# Review of a helical minibinder against ribosomal protein uL23

The starting design was a 90-residue helical minibinder, modelled with its first helix lying across large ribosomal subunit protein uL23 from Chloroflexota.

Target sequence: MTAISLHDVLLRPVISEKSMAETERGNYTFAVRRDANKFEIKAAVEGAFKVTVLDVRVQSVKPKQKRRGRRTPGIVPGWRKAVVSIAPGQKIELFEAV

Starting design: HRVRREALEQMLGFNMVLLKALARKKPEVARPLREAVRVVAALKSGSASGAELLRSMRRIMRRYRGMPPEVVDYLRAIYRNIRALVELAQ

Predicted complex (target, then binder):
Amino acid sequence: MTAISLHDVLLRPVISEKSMAETERGNYTFAVRRDANKFEIKAAVEGAFKVTVLDVRVQSVKPKQKRRGRRTPGIVPGWRKAVVSIAPGQKIELFEAV
Amino acid sequence: HRVRREALEQMLGFNMVLLKALARKKPEVARPLREAVRVVAALKSGSASGAELLRSMRRIMRRYRGMPPEVVDYLRAIYRNIRALVELAQ
């Protein structure tokens, strides 16, 4: 089995007050490729961040309509969210790793 | 605003991780990566002004504009993250 790189599966971190609070519990949220499965997501996170993944939960975020000023309403496309739980005592610190 | 700054810092870190991963596969990416790392280190240490950081990133983007689109896109994203952090600090 070939190593799965971060950019093949994980698109971006999901950063909000909720998701940041979840990091205190060892839970990290990513936007992922729509066809990615839990195994691919686990492998990508473990390989990229040198952590042990205990659980991966995925859900689809529904498309929604938005309005901006005087422009025609647009559609924000749906996307897939993954919440990744890592072993106690470990952390993913993206900025500090640089 | 604390959440805004932390979000920008994490997005910058994420883009740097992506560039590092690409450099492991493509040795030619090692040079633009090293240059970007120096700029981010200066940002983190406060050893350079916002203007100096942005000039450095513009120079990097210009120097490596002939690289594959993936590399160019990561460098541009890193630039935008740094610019947003500099603007937030003002």
């Amino acid at each position: 089995m070939t190593a799965i790189s971060l950019h093949d599966v994980l698109l971006r971190p999901v950063i909000s007050e909720k998701s940041m609070a979840e990091t205190e519990r060892g839970n990290y949220t990513f936007a992922v490729r729509r066809d990615a499965n839990k195994f691919e997501i686990k492998a990508a996170v473990e390989g990229a961040f040198k952590v042990t993944v205990l659980d991966v939960r995925v859900q689809s975020v529904k498309p929604k309509q938005k309005r901006r000023g005087r422009r025609t309403p647009g559609i924000v496309p749906g996307w897939r969210k993954a919440v990744v739980s890592i072993a106690p005592g470990q952390k993913i610190e993206l900025f500090e790793a640089v | 605003h604390r959440v805004r700054r932390e979000a920008l810092e994490q997005m910058l870190g994420f883009n740097m991780v992506l560039l590092k991963a690409l450099a492991r596969k493509k040795p030619e990416v090692a040079r633009p990566l090293r240059e970007a790392v120096r700029v981010v280190a200066a940002l983190k240490s406060g050893s350079a002004s916002g203007a100096e950081l942005l000039r450095s990133m513009r120079r990097i983007m210009r120097r490596y504009r002939g690289m594959p689109p993936e590399v160019v896109d990561y460098l541009r994203a890193i630039y935008r993250n740094i610019r947003a952090l500099v603007e937030l600090a003002q």

On that helix, Phe14 sat among target Leu10 to Pro13, Phe30 and Leu94, while Ala7 and Gln10 met target Ile15. From the second helix, Lys44 hydrogen-bonded to the backbone of the target's C-terminal tail.

All structures and binding effects described here came from calculation rather than experiment. Each variant was built on the best design so far, called the template, and compared with it. Residues belong to the binder unless marked as the target's.

## Mutations to Val10, Tyr44 and Ser74

The first variant had valine in place of Gln10, tyrosine in place of Lys44 and serine in place of Tyr74. Gln10 had touched target Ile15, Lys44 had held the tail, and Tyr74 had grazed target His7. Predicted affinity decreased. The binder could not be placed reliably, so lost lysine hydrogen bonds were only a possible cause.

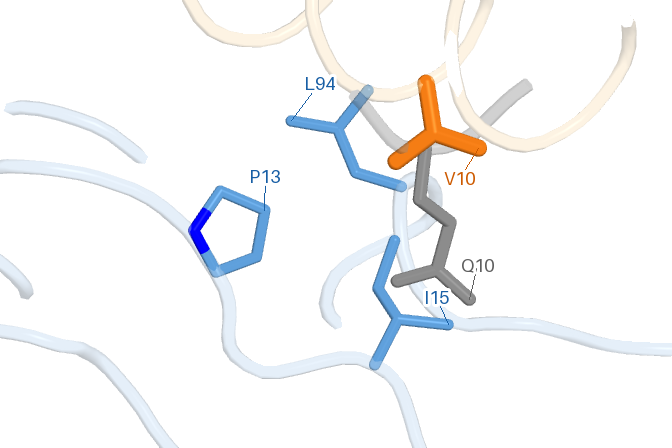
Valine (orange) in place of Gln10 (gray), with target Pro13, Ile15 and Leu94 (blue). Dashes in these pictures mark polar contacts in a single prediction; the discussion ignores those that don't recur across predictions.

## Mutations to Glu7, Tyr14 and Ile16

Glutamate in place of Ala7, tyrosine in place of Phe14 and isoleucine in place of Met16 changed residues facing target Ile15, the Pro13 patch and Val98, respectively. Together they were predicted to destabilize the complex. No dependable structure emerged, though adding polar groups against nonpolar surfaces may have been costly.

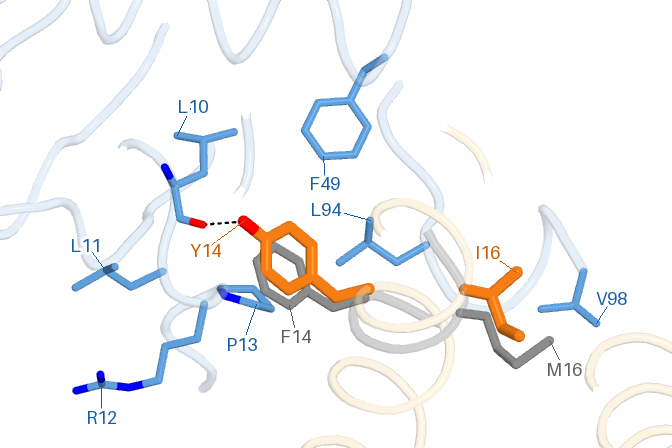
Tyrosine in place of Phe14 and isoleucine in place of Met16, with target residues including Pro13, Leu94 and Val98.

## Mutations to Val9, Tyr12 and Leu74

Next came valine in place of Glu9 and tyrosine in place of Leu12, both against target Phe95, with leucine in place of Tyr74 near target His7. Predicted affinity decreased, and the starting design remained the template. The binding geometry was too uncertain to supply a reason.

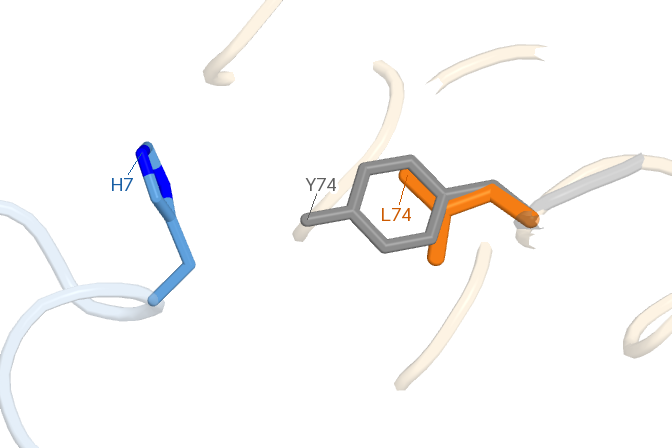
Leucine in place of Tyr74 near target His7, overlaid on the earlier design's pose.

## Mutation to Val12

Valine in place of Leu12 shortened a first-helix side chain resting on target Phe95. Predicted affinity increased greatly, and this variant became the template. Val12 still met target Phe95, while Val3 gained target Ser16 and Met20, Glu6 gained target Ile15, and Phe14 lost target Phe30. The smaller side chain probably let the start of the helix settle closer.

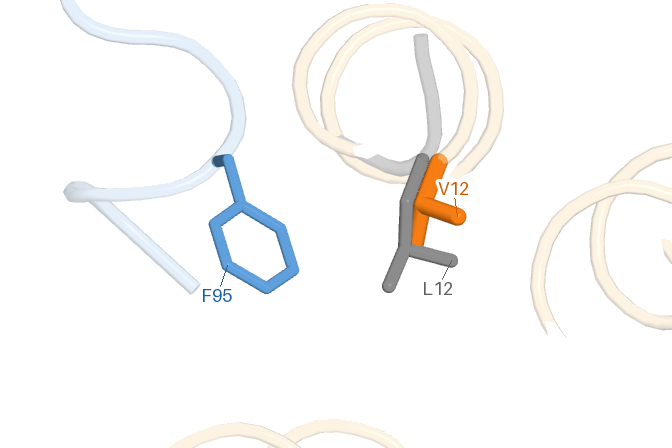
Valine in place of Leu12, beside target Phe95.

## Mutations to Arg6 and Arg41

This variant combined arginine in place of Glu6 with arginine in place of Ala41. Glu6 had lain on target Ile15 and Met20, close to the negative charge of target Glu96; Ala41 had no regular partner. The pair was predicted to stabilize the complex and was carried forward.

Arg6 kept the packing and formed a salt bridge with target Glu96, and Gln10 gained a hydrogen bond to the backbone of target Phe95. Arg41 only brushed target Val98. Turning repulsion into attraction was the likelier explanation, although neither mutation was tested alone.

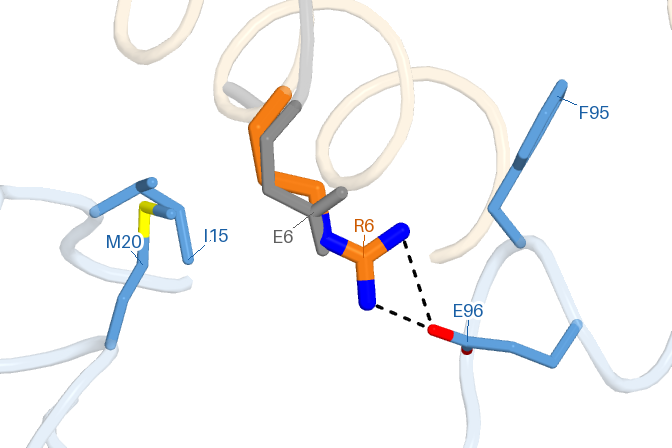
Arginine in place of Glu6, with target Ile15, Met20, Phe95 and Glu96.

## Mutations to Trp3, Gln25 and Ile41

Tryptophan in place of Val3 came with glutamine in place of Lys25 and isoleucine in place of Arg41. Val3 had touched target Ser16 and Glu17, while the others made little or no contact. Predicted affinity decreased sharply. Trp3 lay on target Glu17 and Met20, but Arg2 lost its salt bridge to target Glu17 and Gln10 its hydrogen bond. The bulky ring may have displaced this end of the helix.

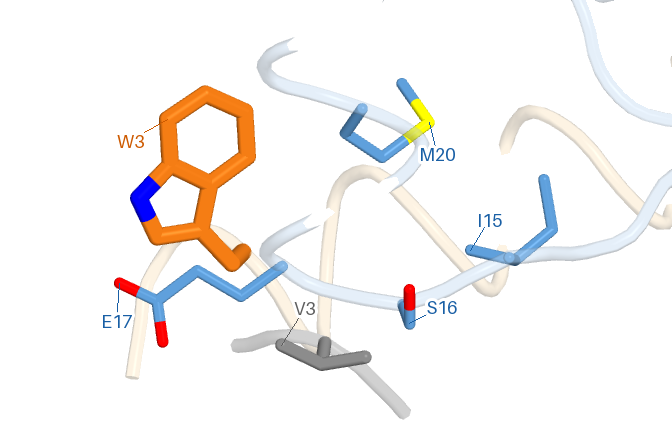
Tryptophan in place of Val3, with target Ile15, Ser16, Glu17 and Met20.

## Mutations to Trp9 and Tyr21

Tryptophan in place of Glu9, which lay on target Phe95, was paired with tyrosine in place of Ala21, which skimmed target Thr2. The mutations were predicted to destabilize the complex severely. The larger rings may not have fitted, but no trustworthy arrangement was available to check this.

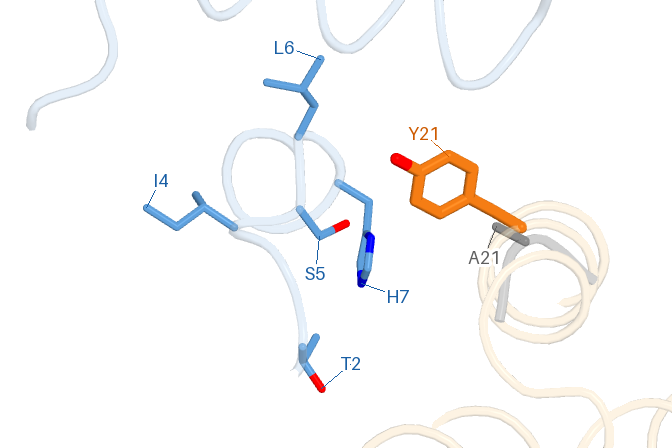
Tyrosine in place of Ala21, with target Thr2 and Ile4 to His7.

## Mutations to Pro10, Glu11 and Ser21

The first helix received proline in place of Gln10, glutamate in place of Met11 and serine in place of Ala21. Gln10 had touched target Ile15 and Leu94 and bonded to the tail, Met11 had covered target Arg12 and Pro13, and Ala21 had grazed target Thr2. Predicted affinity decreased greatly.

The binder shifted: Ser21 and Arg24 bonded to the backbone of target Gly47, and Phe14 gained target Phe30 and Phe49, but Arg2 and Val3 let go of target Glu17. Proline was a plausible cause, since it strains helices and cannot supply glutamine's hydrogen bond.

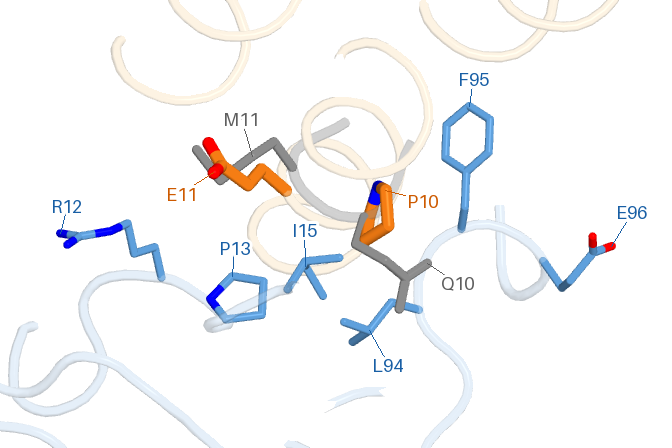
Proline in place of Gln10 and glutamate in place of Met11, with target residues including Pro13, Ile15 and Phe95.

## Mutations to Trp14, Phe18 and Ile43

Here tryptophan in place of Phe14 joined phenylalanine in place of Leu18 and isoleucine in place of Leu43. The old residues had met the target's Pro13 patch, Ile4 and Phe95, respectively. A large destabilization of the complex was predicted. Phe18 took over target Leu10 to Arg12, Trp14 moved toward target Ile15 and Phe49, and the Arg2 salt bridge broke. The added bulk apparently pushed the helix out of position.

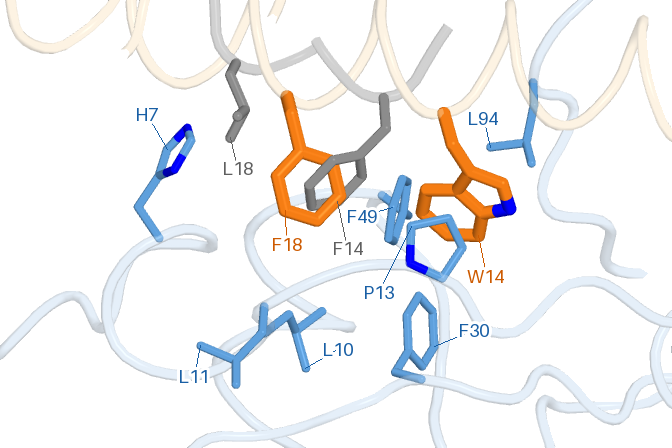
Tryptophan in place of Phe14 and phenylalanine in place of Leu18, with target residues including Leu10, Pro13 and Phe49.

## Mutation to Phe44

Phenylalanine in place of Lys44 changed the residue that lay on target Phe95 and bonded to the backbone of target Phe95, Glu96 and Val98. Predicted affinity decreased steeply, and the binder's position became uncertain. An aromatic ring cannot replace an ammonium group as a donor to backbone oxygens, which suggested that those bonds anchored the tail.

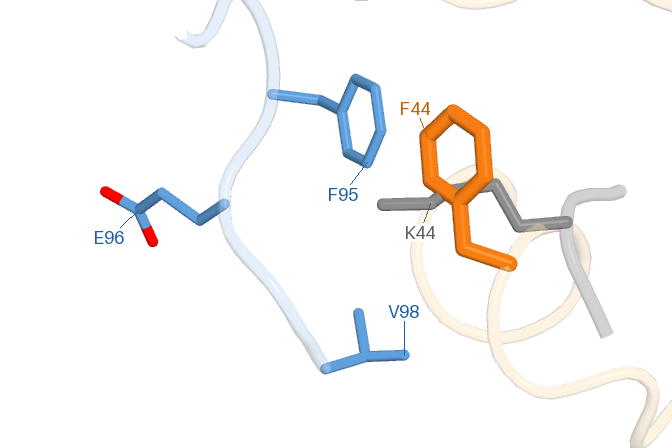
Phenylalanine in place of Lys44, with target Phe95, Glu96 and Val98.

## Mutation to Lys41

Lysine in place of Arg41 kept a positive charge where the second helix just reached target Val98. Predicted affinity was essentially unchanged, so the template retained arginine. Lys41 rested more fully on target Val98, but this peripheral site seemed indifferent to which basic residue filled it.

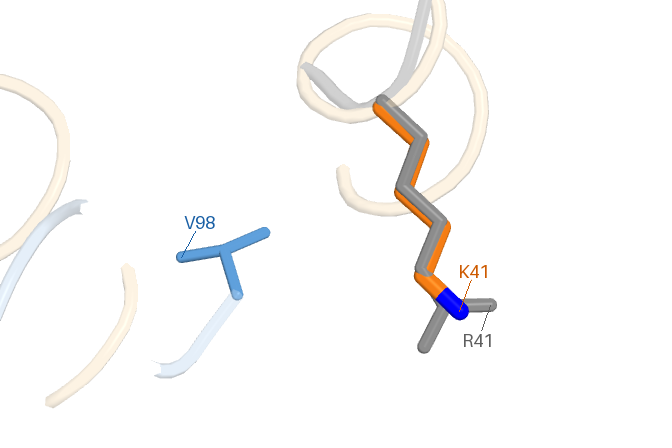
Lysine in place of Arg41, beside target Val98.

## Mutation to Val14

Valine in place of Phe14 shrank the side chain lying among target Leu10 to Pro13 and Leu94. This was predicted to destabilize the complex strongly. No reliable binding mode was found; valine was probably too short to cover this largely hydrophobic patch.

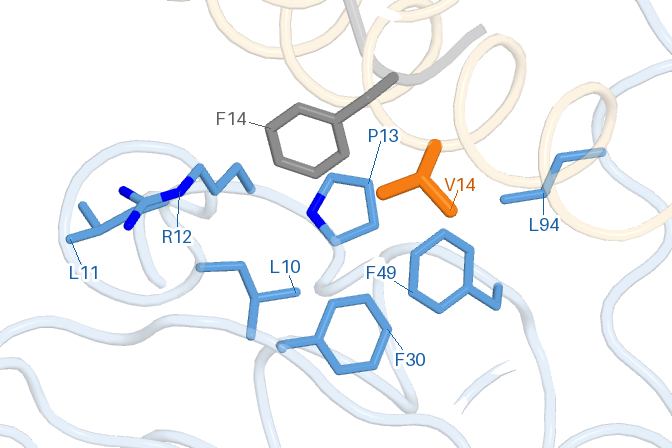
Valine in place of Phe14, with target Leu10 to Pro13, Phe30, Phe49 and Leu94.

## Mutation to Ser7

Serine in place of Ala7 added a hydroxyl next to target Ile15. Predicted affinity held about level, and alanine stayed in the template. Ser7 kept the same contact, suggesting that either small side chain fitted.

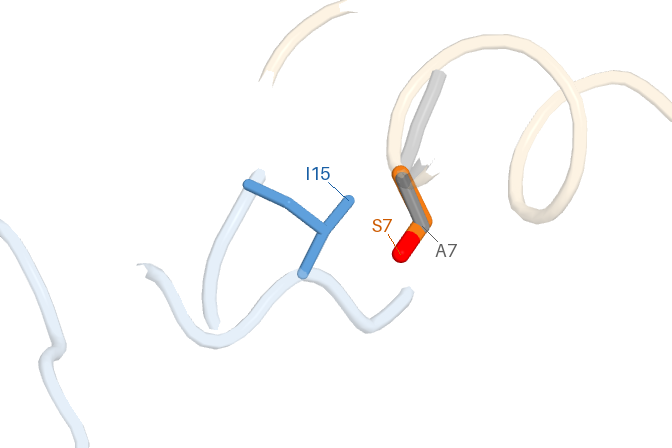
Serine in place of Ala7, beside target Ile15.

## Mutation to Ile13

Isoleucine in place of Gly13 added a branched side chain where the first helix lightly touched target Leu94, Phe95 and Val98. A large decrease in predicted affinity followed. The complex could not be modelled with confidence, but glycine probably left room that the tail needed.

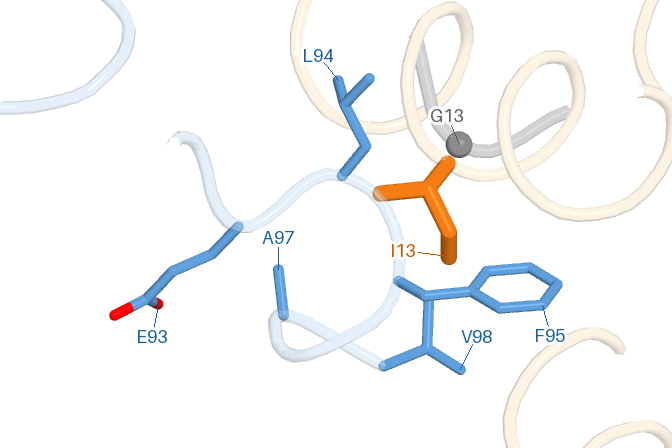
Isoleucine in place of Gly13, with target Glu93, Leu94, Phe95, Ala97 and Val98.

## Mutations to Leu3, Glu11 and His73

This variant carried leucine in place of Val3, glutamate in place of Met11 and histidine in place of Asp73. Val3 had met target Ser16 and Glu17, Met11 had covered target Arg12 and Pro13, and Asp73 had no lasting contact. Predicted affinity increased, and all three entered the template.

Leu3 kept target Ser16 and Glu11 kept target Pro13. Phe14 gained target Phe30 and Phe49, and Arg24 bonded to the backbone of target Gly47. Fuller burial of Phe14 may have helped. The same gains had appeared in the earlier Glu11 variant, hinting at a role for glutamate, but no mutation was isolated.

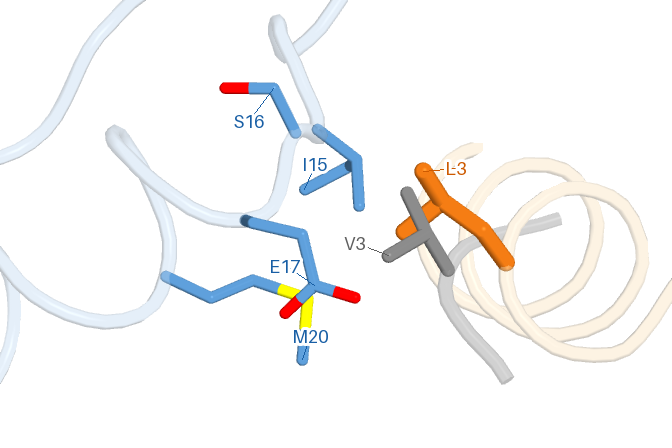
Leucine in place of Val3, with target Ile15, Ser16, Glu17 and Met20.

## Mutations to Met7 and Val10

Methionine in place of Ala7 and valine in place of Gln10 both altered residues on target Ile15; Gln10 had also touched target Leu94 and bonded to the tail. The pair was predicted to destabilize the complex greatly. Both still met target Ile15, and Val10 added target Pro13, but the hydrogen bond vanished. That loss, or crowding by methionine, probably outweighed the extra packing.

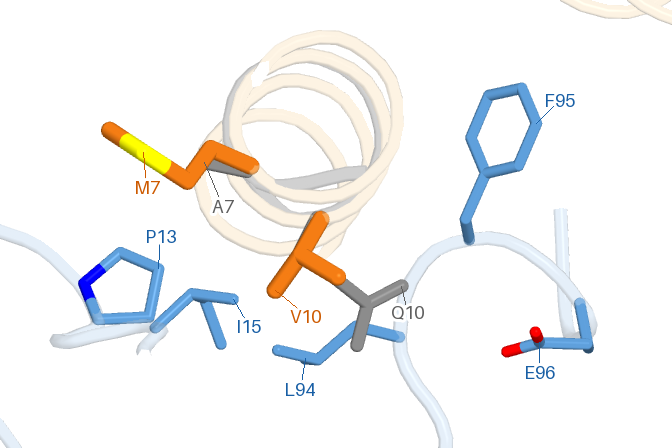
Valine in place of Gln10 and methionine in place of Ala7, with target residues including Pro13, Ile15 and Phe95.

## Mutations to Val14, Trp18 and Ala24

Valine in place of Phe14 was combined with tryptophan in place of Leu18 and alanine in place of Arg24. Phe14 had filled the hydrophobic patch, Leu18 had touched target Leu6 and Ala48, and Arg24 had reached target Gly47 and Lys50. Predicted affinity decreased markedly. Val14 retained only target Pro13 and Leu94, and Ala24 made no steady contact. Trp18 added target Leu10, apparently too little to compensate.

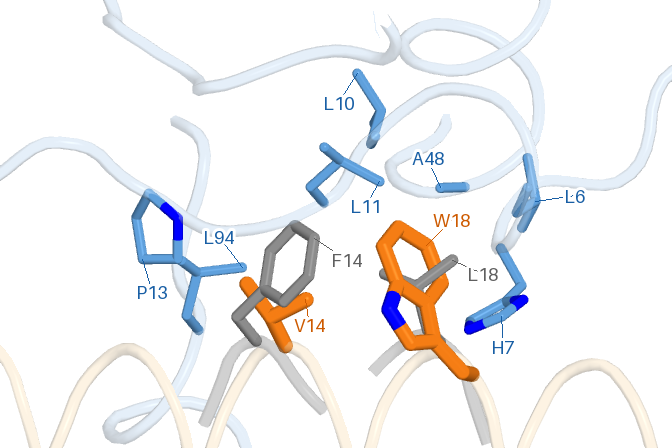
Valine in place of Phe14 and tryptophan in place of Leu18, with target residues including Leu6, Pro13 and Ala48.

## Mutations to Trp10 and Leu21

Tryptophan in place of Gln10, the hydrogen-bond partner of target Phe95, accompanied leucine in place of Ala21, which grazed target Ala48. The complex was predicted to be far less stable. Trp10 added target Pro13 and Tyr28, and Leu21 settled on target Ala48, yet the hydrogen bonds from positions 10 and 24 disappeared. Extra nonpolar contact again seemed a poor exchange for them.

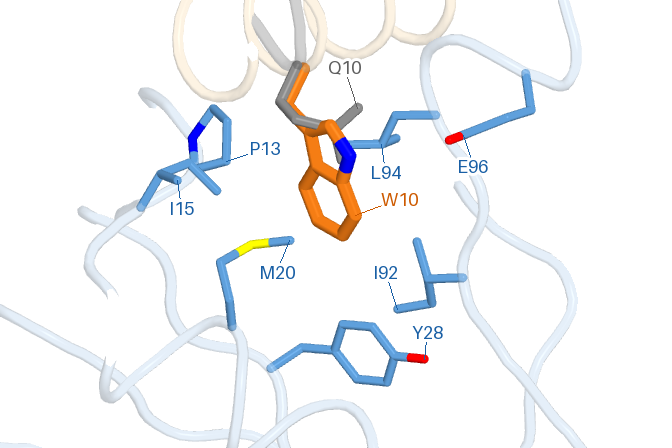
Tryptophan in place of Gln10, with target residues including Pro13, Ile15, Tyr28 and Leu94.

## Mutations to Asp3 and Ile21

Aspartate in place of Leu3, which rested on target Ser16, came with isoleucine in place of Ala21, near target Ala48. Predicted affinity decreased greatly. Ile21 met target Leu6 and Ala48, but Asp3 had no partner, and the Arg6 salt bridge and Arg24 hydrogen bond were lost. Repulsion between Asp3 and target Glu17, or bulk at position 21, could have been responsible.

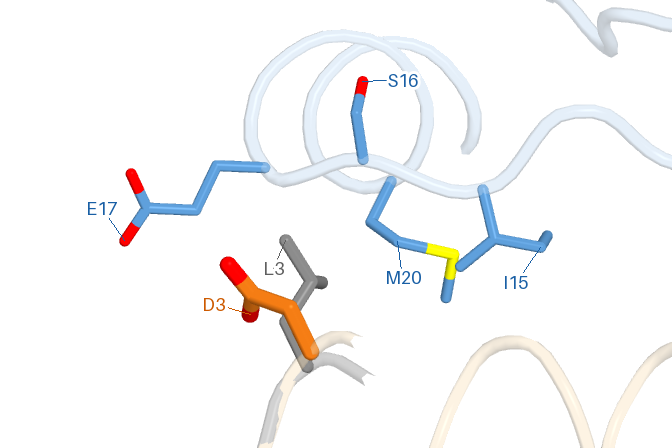
Aspartate in place of Leu3, with target Ile15, Ser16, Glu17 and Met20.

## The final design and the target's preferences

The best design carried Leu3, Arg6, Glu11, Val12, Arg41 and His73, and its predicted affinity was far above that of the start.

Final design: HRLRRRALEQEVGFNMVLLKALARKKPEVARPLREAVRVVRALKSGSASGAELLRSMRRIMRRYRGMPPEVVHYLRAIYRNIRALVELAQ

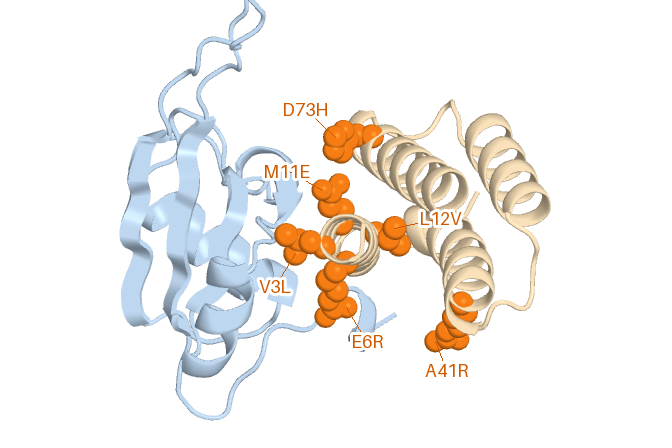
The final complex, with the target pale blue, the binder pale orange and side chains that differ from the start as orange spheres.

The predictions favored phenylalanine at position 14, seated in the hydrophobic patch around target Pro13, Phe30, Phe49 and Leu94. Along the target's tail they favored hydrogen-bond donors to its backbone, Gln10 and Lys44, and a positive Arg6 opposite target Glu96. Compact residues suited the closest approach: valine over leucine at 12, glycine at 13, and alanine or serine at 7. Position 3 accommodated valine or leucine, and position 41 arginine or lysine.

Single mutations argued against shrinking Phe14, adding bulk at Gly13 or making Lys44 aromatic. Less directly, because the mutations came in combination, the predictions also disfavored larger rings at 14, aromatics at 18, bulky residues at 21, tryptophan or aspartate at 3, and trading the Gln10 hydrogen bond for more hydrophobic contact.